# Antibody Fv variants against a DUF2007 domain-containing protein

The target is a DUF2007 domain-containing protein from Flavobacteriaceae.

Target sequence: MTVPNRHIKLYTGSFIEIQRLQLDLNDAEIPFFIKNNNESAKLAGFGSLSDSVELHIFAADLERATNILNALKSELNS

Starting Fv, numbered sequentially along each chain: VH: QVQLVESGPEMRKPGESLKISCKTSGYIFKFYWIAWVRQLPGKGLQWMGIIYPGNGDTRYHPSVQGHVTMSTDSSLTTAYLQWSSLKASDTGIYYCARASTASRPGAGFDSWGQGTLVTVSS VL: DIQLTQSPDSLAVSLGERATINCKSSQSLLRERTGRNRLAWYQHKSGQPPKLLFFWANYRASGVSDRFSGSGSGTDFTLTIDNLQAEDVALYYCQHTYTDILNFGQGTKLEIK

This is the structural model for those sequences.
């Protein structure tokens, strides 16, 4: 009757990378959560955007979300 | 630890202005919708509207459209609800709440402020 | 504008028994693209903010007891509280998240018999 929900981390990246990923996930109607890793941000400094932002999804959406992530990674020069 | 801390109780007369606040912490403010929800005396919960701090997108319930204004200040990670001219019928408790998921309010609201009592009487 | 009607308006249930609260929507809340019903349940105790119990009808929120369960689809939804405890005395609300107008039901008052 009641469905347990689990979520998993899909990607950790810069604030800008996460902003771009969220647009694609929203277009696909895939819900997500955003976390800031304060420990990593503090150690990395702020001369450039740090890779401290985590995006999490429900496990049920993993396949669709991974396809979107991979398409975005192909688009970016990194 | 996601926290929403609202400003303290307010007493006003009809026709006066008021701005109440909802200070947030423990998450990235611009990615989550903030809702305002009120409970008037003898009534249930009433959704008033939502605002997205990331771009300022704002949706009001028709019953309060034009009567209240929602806004945010990202540098202070704070949401605001304000009236330019209060009515006695505005007396009630006002909650702010954060959407459970980022960018969309479709999974309800999992984090709430403690409520602000607003009393409007002659 | 989607309207939610809860039944009953109030109920009294003996400790250890089952409480059942219904929520009916004026139109389907099933988002067919995702298979998720855009319906949430909240508990509201006097002197506290509302607490999310379920989203998408039957997805349990963090920290919610296994005694609570959510069910239903489309227009008819149910919140069930098994083995009722004294701390379950509260108002209970459904809310839809299907449109941009996120209305609550009128609420259901649960008391100990």
């Amino acid at each position: 009757m009641t469905v347990p929900n689990r979520h998993i981390k899909l990607y950790t990246g810069s604030f800008i990378e996460i902003q771009r990923l969220q647009l694609d996930l929203n277009d696909a109607e895939i819900p997500f959560f955003i976390k800031n890793n304060n420990e990593s941000a503090k150690l990395a400094g702020f001369g450039s955007l740090s890779d401290s932002v985590e995006l999490h999804i429900f496990a049920a959406d993993l396949e669709r979300a991974t396809n979107i992530l991979n398409a975005l990674k192909s688009e970016l020069n990194s | 630890q996601v926290q929403l801390v609202e400003s303290g109780p307010e007493m006003r007369k009809p026709g006066e202005s008021l701005k109440i606040s909802c200070k947030t912490s423990g998450y990235i403010f611009k990615f989550y919708w903030i809702a305002w929800v009120r409970q008037l005396p003898g009534k249930g919960l009433q959704w008033m509207g939502i605002i997205y701090p990331g771009n300022g997108d704002t949706r009001y319930h028709p019953s309060v459209q034009g009567h209240v204004t929602m806004s945010t200040d990202s540098s202070l990670t704070t949401a605001y609800l304000q009236w330019s001219s209060l009515k006695a019928s505005d007396t009630g408790i006002y909650y702010c709440a954060r959407a459970s998921t980022a960018s969309r309010p479709g999974a309800g609201f999992d984090s709430w402020g403690q409520g602000t009592l607003v009393t409007v009487s002659s | 504008d989607i309207q939610l009607t809860q039944s009953p308006d109030s109920l009294a249930v003996s400790l250890g028994e089952r409480a059942t609260i219904n929520c009916k929507s004026s139109q389907s809340l099933l988002r067919e693209r995702t298979g998720r019903n855009r319906l949430a349940w909240y508990q509201h105790k006097s002197g506290q903010p509302p607490k999310l119990l379920f989203f998408w009808a039957n997805y349990r929120a963090s920290g919610v007891s296994d005694r609570f369960s959510g069910s239903g689809s489309g227009t008819d939804f149910t919140l069930t509280i098994d083995n009722l405890q004294a701390e379950d005395v509260a108002l209970y609300y459904c809310q839809h998240t299907y449109t941009d107008i996120l209305n609550f039901g009128q609420g259901t008052k649960l008391e100990i018999k």

All structures and binding changes here are computed rather than measured, reflecting how a structure prediction model rates each variant's interface.

## 1. Heavy Y32P and S103G

The starting Fv is the template, the best design so far, until a variant surpasses it. Heavy Tyr32 in CDR-H1 hydrogen bonds to the backbone of target Ile34, and heavy Ser103 in CDR-H3 rests against target Phe32.

Together the swaps are predicted to impair binding. Pro32 has no lasting target contact, and Gly103 only grazes target Asn26 and Phe32, although heavy Phe31 picks up target Ile18. Proline cannot donate a hydrogen bond and glycine offers little packing surface, so either swap could be responsible.

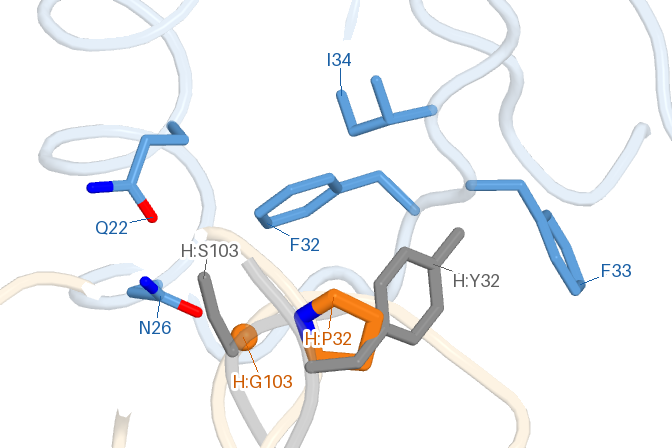
Heavy Y32P and S103G near target Asn26, Phe32 and Ile34, with old side chains in gray, new ones in orange and target residues in blue. The close-ups each come from a single predicted structure, whose polar contacts are dashed; the text goes by what most predictions agree on, which may be fewer bonds.

## 2. Heavy T101V and S103L

Both swaps add hydrophobicity to CDR-H3. Heavy Thr101 lies against target Pro31 and Phe33, and heavy Ser103 against target Phe32.

This variant is a far poorer predicted binder. The model finds no reliable placement for it, leaving no new contacts to interpret. Valine lacks threonine's hydroxyl and leucine needs more room than serine, but their effects cannot be separated.

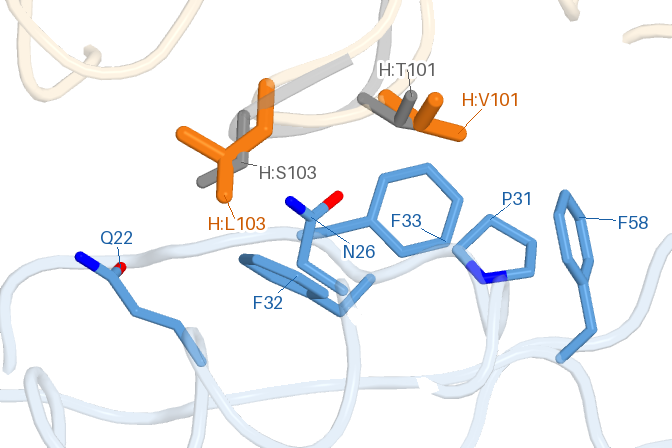
Heavy T101V and S103L with target Pro31, Phe32 and Phe33.

## 3. Light R36Y and Y59H

Light Arg36 in CDR-L1 forms a salt bridge with target Asp61. Light Tyr59 in CDR-L2 touches target Val3, near the N-terminus.

Predicted binding is essentially unchanged, and the template stays. Neither Tyr36 nor His59 keeps a steady hold on the target, which suggests that the original contacts contribute little.

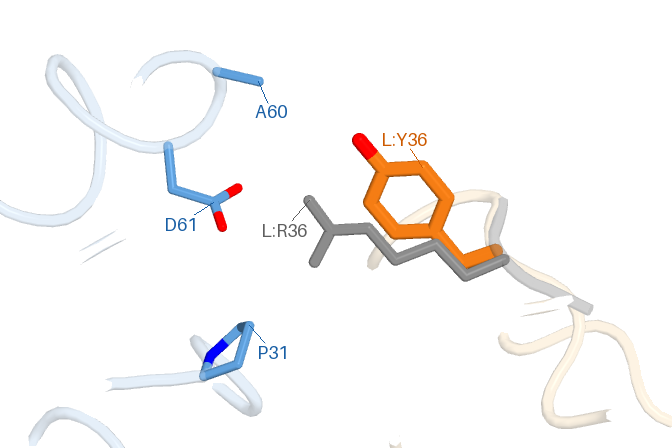
Light R36Y with target Pro31, Ala60 and Asp61.

## 4. Heavy S103Y and light R31H

Heavy Ser103, which sits against target Phe32, becomes a large aromatic. Light Arg31 in CDR-L1, salt-bridged to target Glu29, becomes histidine.

The pair underperforms in silico, and the modelled complex is too uncertain to read. Histidine is shorter than arginine and mostly neutral, so it may lose the charge pairing, while tyrosine may crowd the CDR-H3 contact.

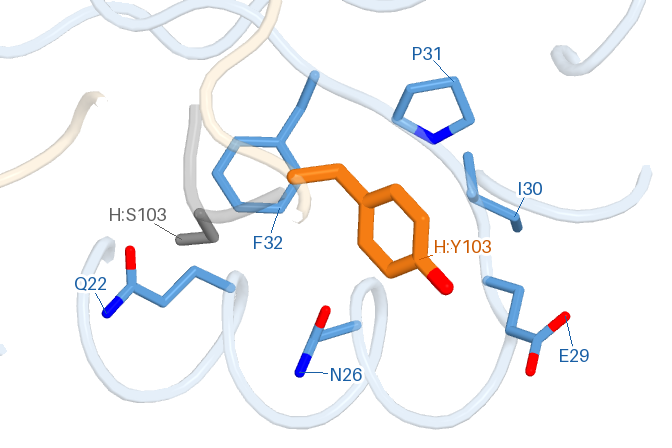
Heavy S103Y with target Asn26, Glu29, Pro31 and Phe32.

## 5. Heavy T101M and light R60H

Heavy Thr101 contacts target Pro31 and Phe33. Light Arg60 in CDR-L2 uses its backbone to hydrogen bond with target Asn5.

These swaps are predicted to impair binding severely, and no dependable binding orientation emerges. Histidine could in principle keep a backbone bond, so suspicion falls on the long methionine replacing a compact threonine. Neither swap is tested alone, however.

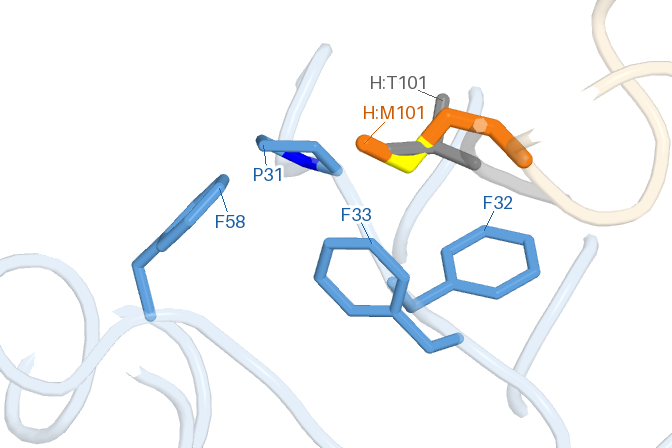
Heavy T101M with target Pro31, Phe32, Phe33 and Phe58.

## 6. Heavy A107L

Heavy Ala107 in CDR-H3 has no persistent contact with the target. The swap extends its methyl group into a branched hydrophobic side chain.

The variant outperforms the template in silico and replaces it. Leu107 packs against target Pro31 and Phe58, a nonpolar patch that light Trp56 also touches. Leucine probably fills space that alanine cannot reach. Elsewhere, heavy Ile28 gains target Phe15, heavy Phe31 gains target Ile18, and heavy Tyr52 hydrogen bonds to target Gln22, suggesting that the heavy chain settles more closely overall.

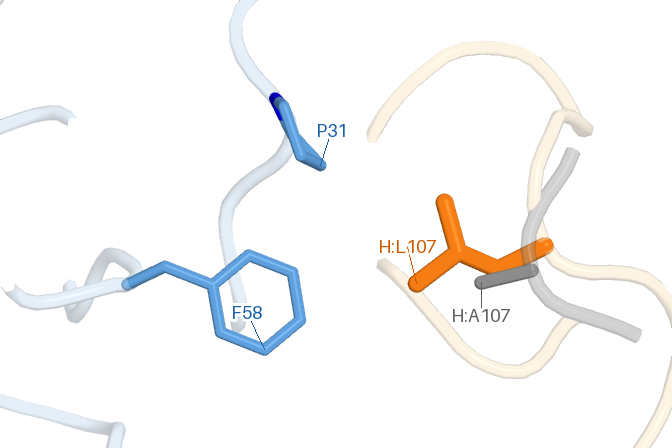
Heavy A107L with target Pro31 and Phe58.

## 7. Heavy A102F

Heavy Ala102 in CDR-H3 shares a backbone-to-backbone hydrogen bond with target Phe32 and nestles against target Phe32 and Ile34.

With phenylalanine here, the Fv is a much poorer predicted binder. It docks differently, with Phe102 against target Arg20, Asp24, Ala71, Leu72 and Glu75, and its backbone bonded to Asp24. The likely cause is steric: where the two main chains come close enough to pair, an aromatic ring has no room.

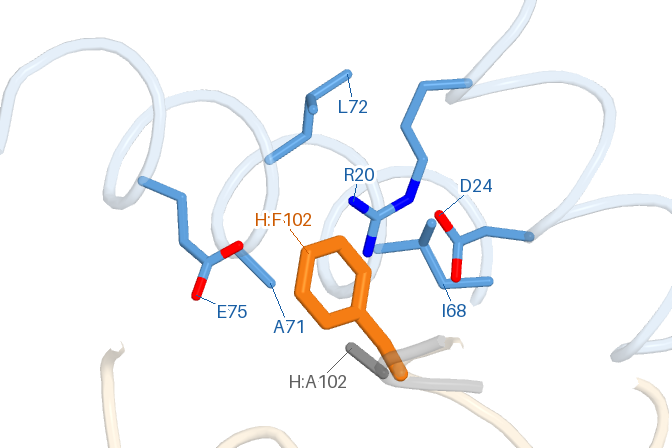
Heavy A102F in superimposed models, with target Arg20, Asp24, Ala71, Leu72 and Glu75.

## 8. Heavy F31E and light R31D

Both swaps introduce a negative charge. Heavy Phe31 in CDR-H1 covers target Phe15, Ile18, Gln19 and Gln22 on a helix, plus Ile34 on a strand. Light Arg31 packs and pairs with target Glu29.

The combination is predicted to impair binding. Heavy Glu31 hydrogen bonds to Gln22 and still touches Ile34, but gives up the remaining helix packing. Light Asp31 puts like charge beside Glu29. Heavy Ile28 also trades target Phe15 for Lys35, and light Asn58 bonds to the backbone of target Met1. Lost hydrophobic burial and charge repulsion are both plausible causes.

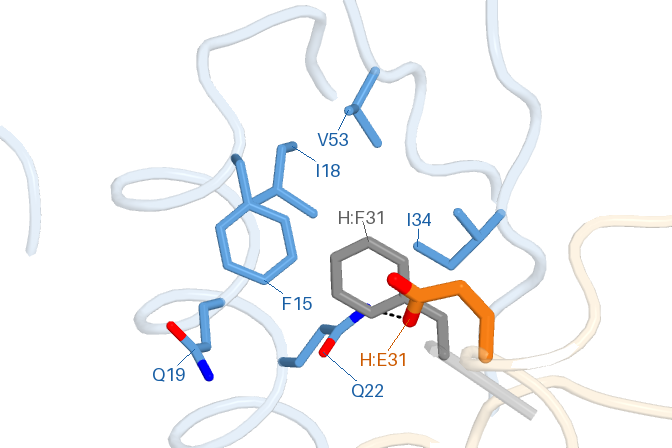
Heavy F31E with target Phe15, Ile18, Gln19, Gln22 and Ile34.

## 9. Light T34K

Light Thr34 in CDR-L1 touches target Glu29. The swap places another positive charge in this arginine-rich loop.

In silico, the variant is on a par with the template and is not carried forward. Lys34 forms no stable contact, even with Glu29. Light Arg36 ends up near the like-charged target Arg64, light Arg33 loses its bond to the backbone of target Asp27, and heavy Ile28 leaves target Phe15. The contacts do not explain why these changes cost so little.

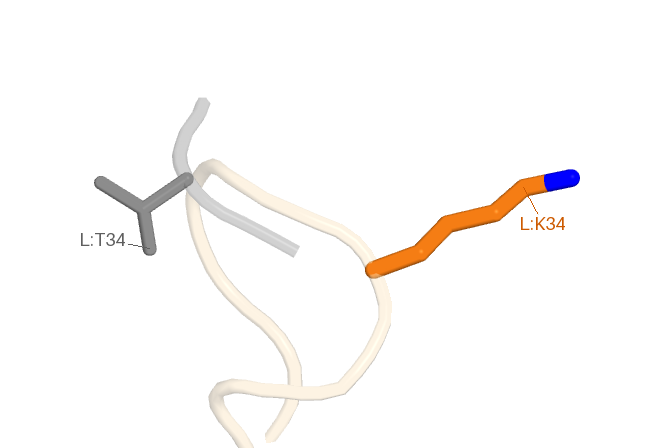
Light T34K in superimposed models, with no target residue near enough to draw.

## 10. Light R31N and R33Y

Light Arg31 and Arg33 both form salt bridges with target Glu29. Arg33 also hydrogen bonds to the backbone of target Asp27 and leans on target Ala28.

Replacing both makes a far poorer predicted binder, and the Fv adopts a different orientation. Asn31 manages a hydrogen bond to Glu29, while Tyr33 has no regular target partner. The paired positive charges probably help anchor the light chain, and a neutral hydrogen bond seems an inadequate substitute.

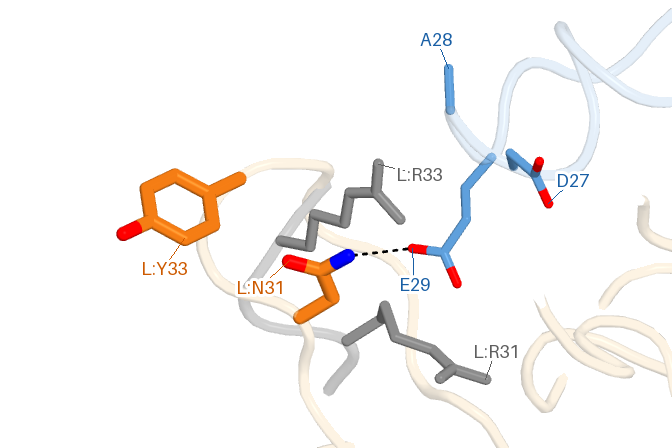
Light R31N and R33Y with target Asp27, Ala28 and Glu29.

## 11. Heavy Y32R and L107Y

Heavy Tyr32 packs against target Ile34 and bonds to its backbone. Heavy Leu107 covers target Pro31 and Phe58.

The variant underperforms badly in silico, with no trustworthy model of the complex. Arginine may be unable to reproduce tyrosine's geometry, and a rigid tyrosine ring may overfill the space that suits leucine. The loss cannot be assigned to either one.

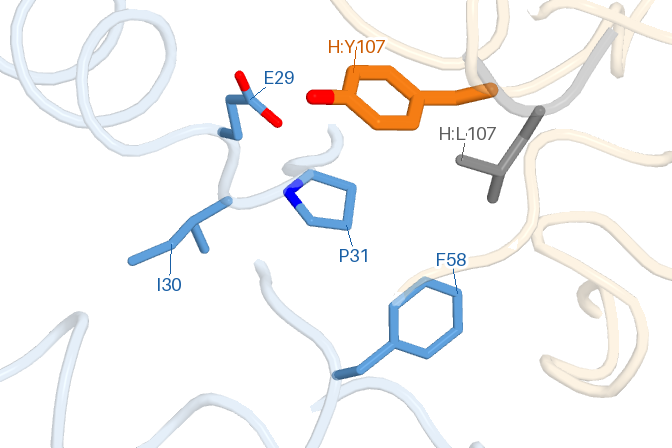
Heavy L107Y with target Glu29, Ile30, Pro31 and Phe58.

## 12. Heavy S103H

Heavy Ser103, beside target Phe32, is now swapped on its own.

Histidine is predicted to impair binding. His103 touches both target Asn26 and Phe32, but the neighboring heavy Arg104 loses its backbone hydrogen bond to Asn26. The ring may nudge the loop out of position. Serine seems to be a good fit here, consistent with the paired variants carrying glycine, leucine or tyrosine.

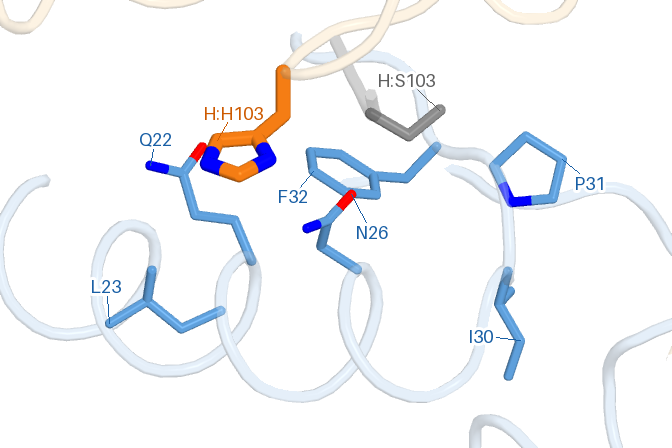
Heavy S103H with target Gln22, Asn26, Pro31 and Phe32.

## 13. Heavy Y32L and A102S

Heavy Tyr32 hydrogen bonds to the backbone of target Ile34, and heavy Ala102 to that of target Phe32. Both also pack against Ile34.

Together the swaps are predicted to impair binding greatly, and the model cannot place the Fv with any certainty. Leucine has no side-chain donor, while serine brings a hydroxyl into a snug, nonpolar spot. Either could disturb this shared hold on the target's main chain.

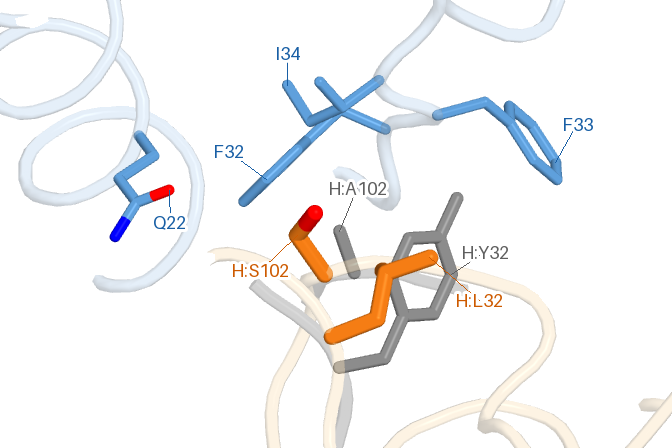
Heavy Y32L and A102S with target Phe32, Phe33 and Ile34.

## 14. Heavy S100R and light F55I

Heavy Ser100 in CDR-H3 only brushes target Phe33. Light Phe55, a framework residue just before CDR-L2, contacts target Phe58.

This Fv is a much poorer predicted binder and yields no convincing docked structure. A long, charged arginine may not fit in serine's place, or the branched isoleucine may unsettle packing beside CDR-L2. The pairing leaves the cause open.

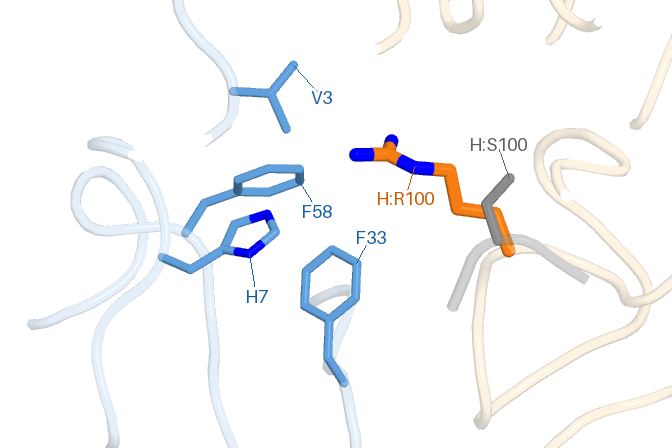
Heavy S100R laid onto the template's pose, with target Val3, His7, Phe33 and Phe58.

## 15. Heavy K30T and G106R

Heavy Lys30 in CDR-H1 touches target Phe15 in the starting Fv but has no steady contact in the current template. Heavy Gly106 in CDR-H3 has none either.

The pair is predicted to improve binding, and this variant becomes the template. Thr30 just skims Phe15, and Arg106 does not engage the target consistently. Elsewhere, heavy Ser103 gains packing with target Pro31, and light Arg33 with target Glu29. The new side chains' own contacts do not explain the gain. An indirect effect on loop shape is possible, and neither swap can be credited alone.

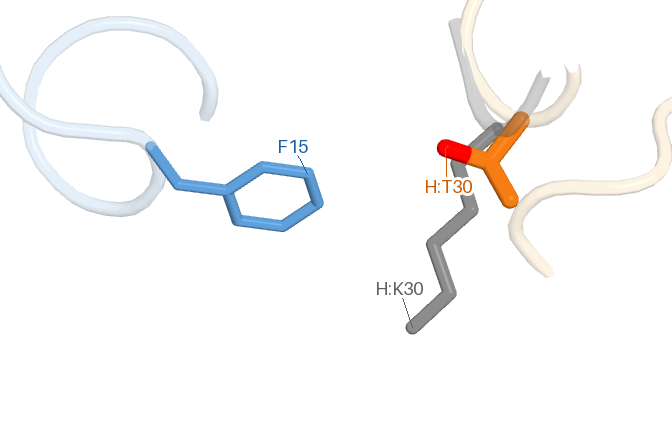
Heavy K30T with target Phe15.

## 16. Heavy Y32N

Heavy Tyr32, hydrogen bonded to the backbone of target Ile34, is replaced by a shorter polar residue.

Asparagine underperforms in silico. Asn32 has no sustained target contact, probably because it is too short to reach the strand. This single swap supports a role for tyrosine's reach and hydroxyl, in keeping with the paired variants carrying proline, arginine or leucine.

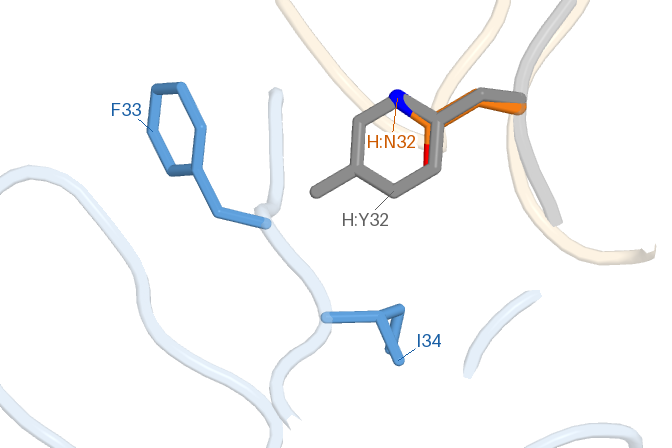
Heavy Y32N with target Phe33 and Ile34.

## 17. Light F55R

Light Phe55 rests against target Phe58. The swap exchanges its ring for a flexible, charged side chain.

Predicted binding stays about level, so the template is kept. Arg55 hydrogen bonds to target Asn5 instead, and heavy Ala102 gains packing with target Phe33. These contacts may offset the lost aromatic one. A ring thus appears optional here, which points tentatively to heavy S100R in variant 14, though isoleucine is never tested alone.

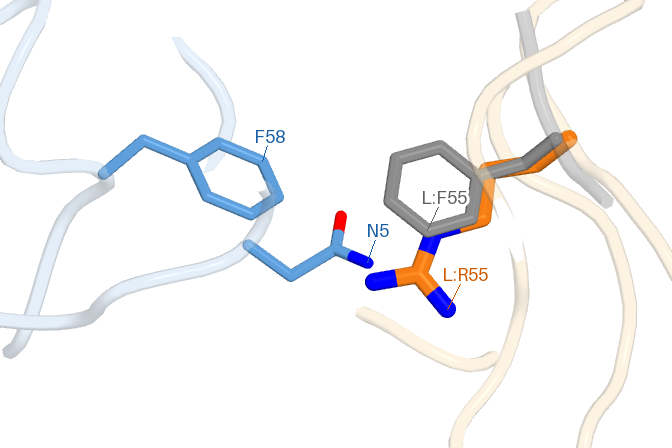
Light F55R with target Asn5 and Phe58.

## Final design

The best design is variant 15, which carries heavy K30T, G106R and A107L. It is a far better predicted binder than the starting Fv, and its interface is modelled with confidence.

Final Fv: VH: QVQLVESGPEMRKPGESLKISCKTSGYIFTFYWIAWVRQLPGKGLQWMGIIYPGNGDTRYHPSVQGHVTMSTDSSLTTAYLQWSSLKASDTGIYYCARASTASRPRLGFDSWGQGTLVTVSS VL: DIQLTQSPDSLAVSLGERATINCKSSQSLLRERTGRNRLAWYQHKSGQPPKLLFFWANYRASGVSDRFSGSGSGTDFTLTIDNLQAEDVALYYCQHTYTDILNFGQGTKLEIK

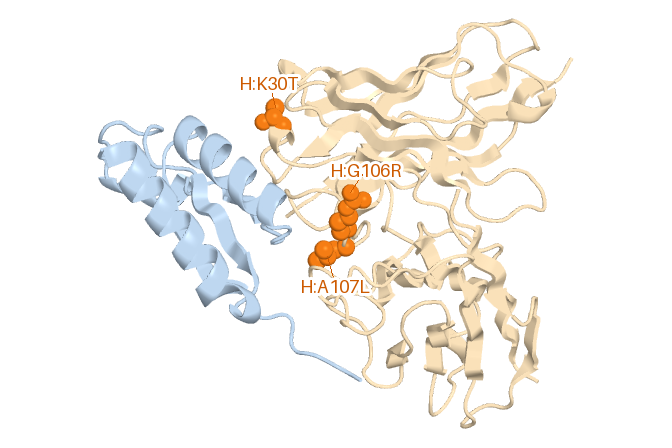
The whole final complex, with the target in pale blue, the Fv in pale orange and side chains that differ from the start as orange spheres.

## What the predictions favor

The predictions favor a close fit along target Pro31 to Ile34. Heavy 102 needs a small side chain such as alanine, apparently so that its backbone can pair with target Phe32. Serine is preferred at heavy 103, and tyrosine at heavy 32 to reach the backbone of target Ile34. Threonine is the safest choice at heavy 101, though its replacements appear only in paired swaps.

On either side, the models favor hydrophobic cover: leucine at heavy 107 over target Pro31 and Phe58, and probably phenylalanine at heavy 31 over the helix around target Phe15 and Ile18. Target Glu29 is best met with positive charge, supplied in the final model by light Arg31, Arg33 and Arg38. Heavy Thr30 and Arg106 are favored as a pair, for unclear reasons. Light 34, 36, 55 and 59 tolerate some change without predicted gain.

The predictions argue against bulk at heavy 102 or 103 and against losing heavy Tyr32's hydrogen bond. With less certainty about the individual swaps, they also disfavor an acid at heavy 31 and neutralizing or reversing the light-chain charges that face Glu29.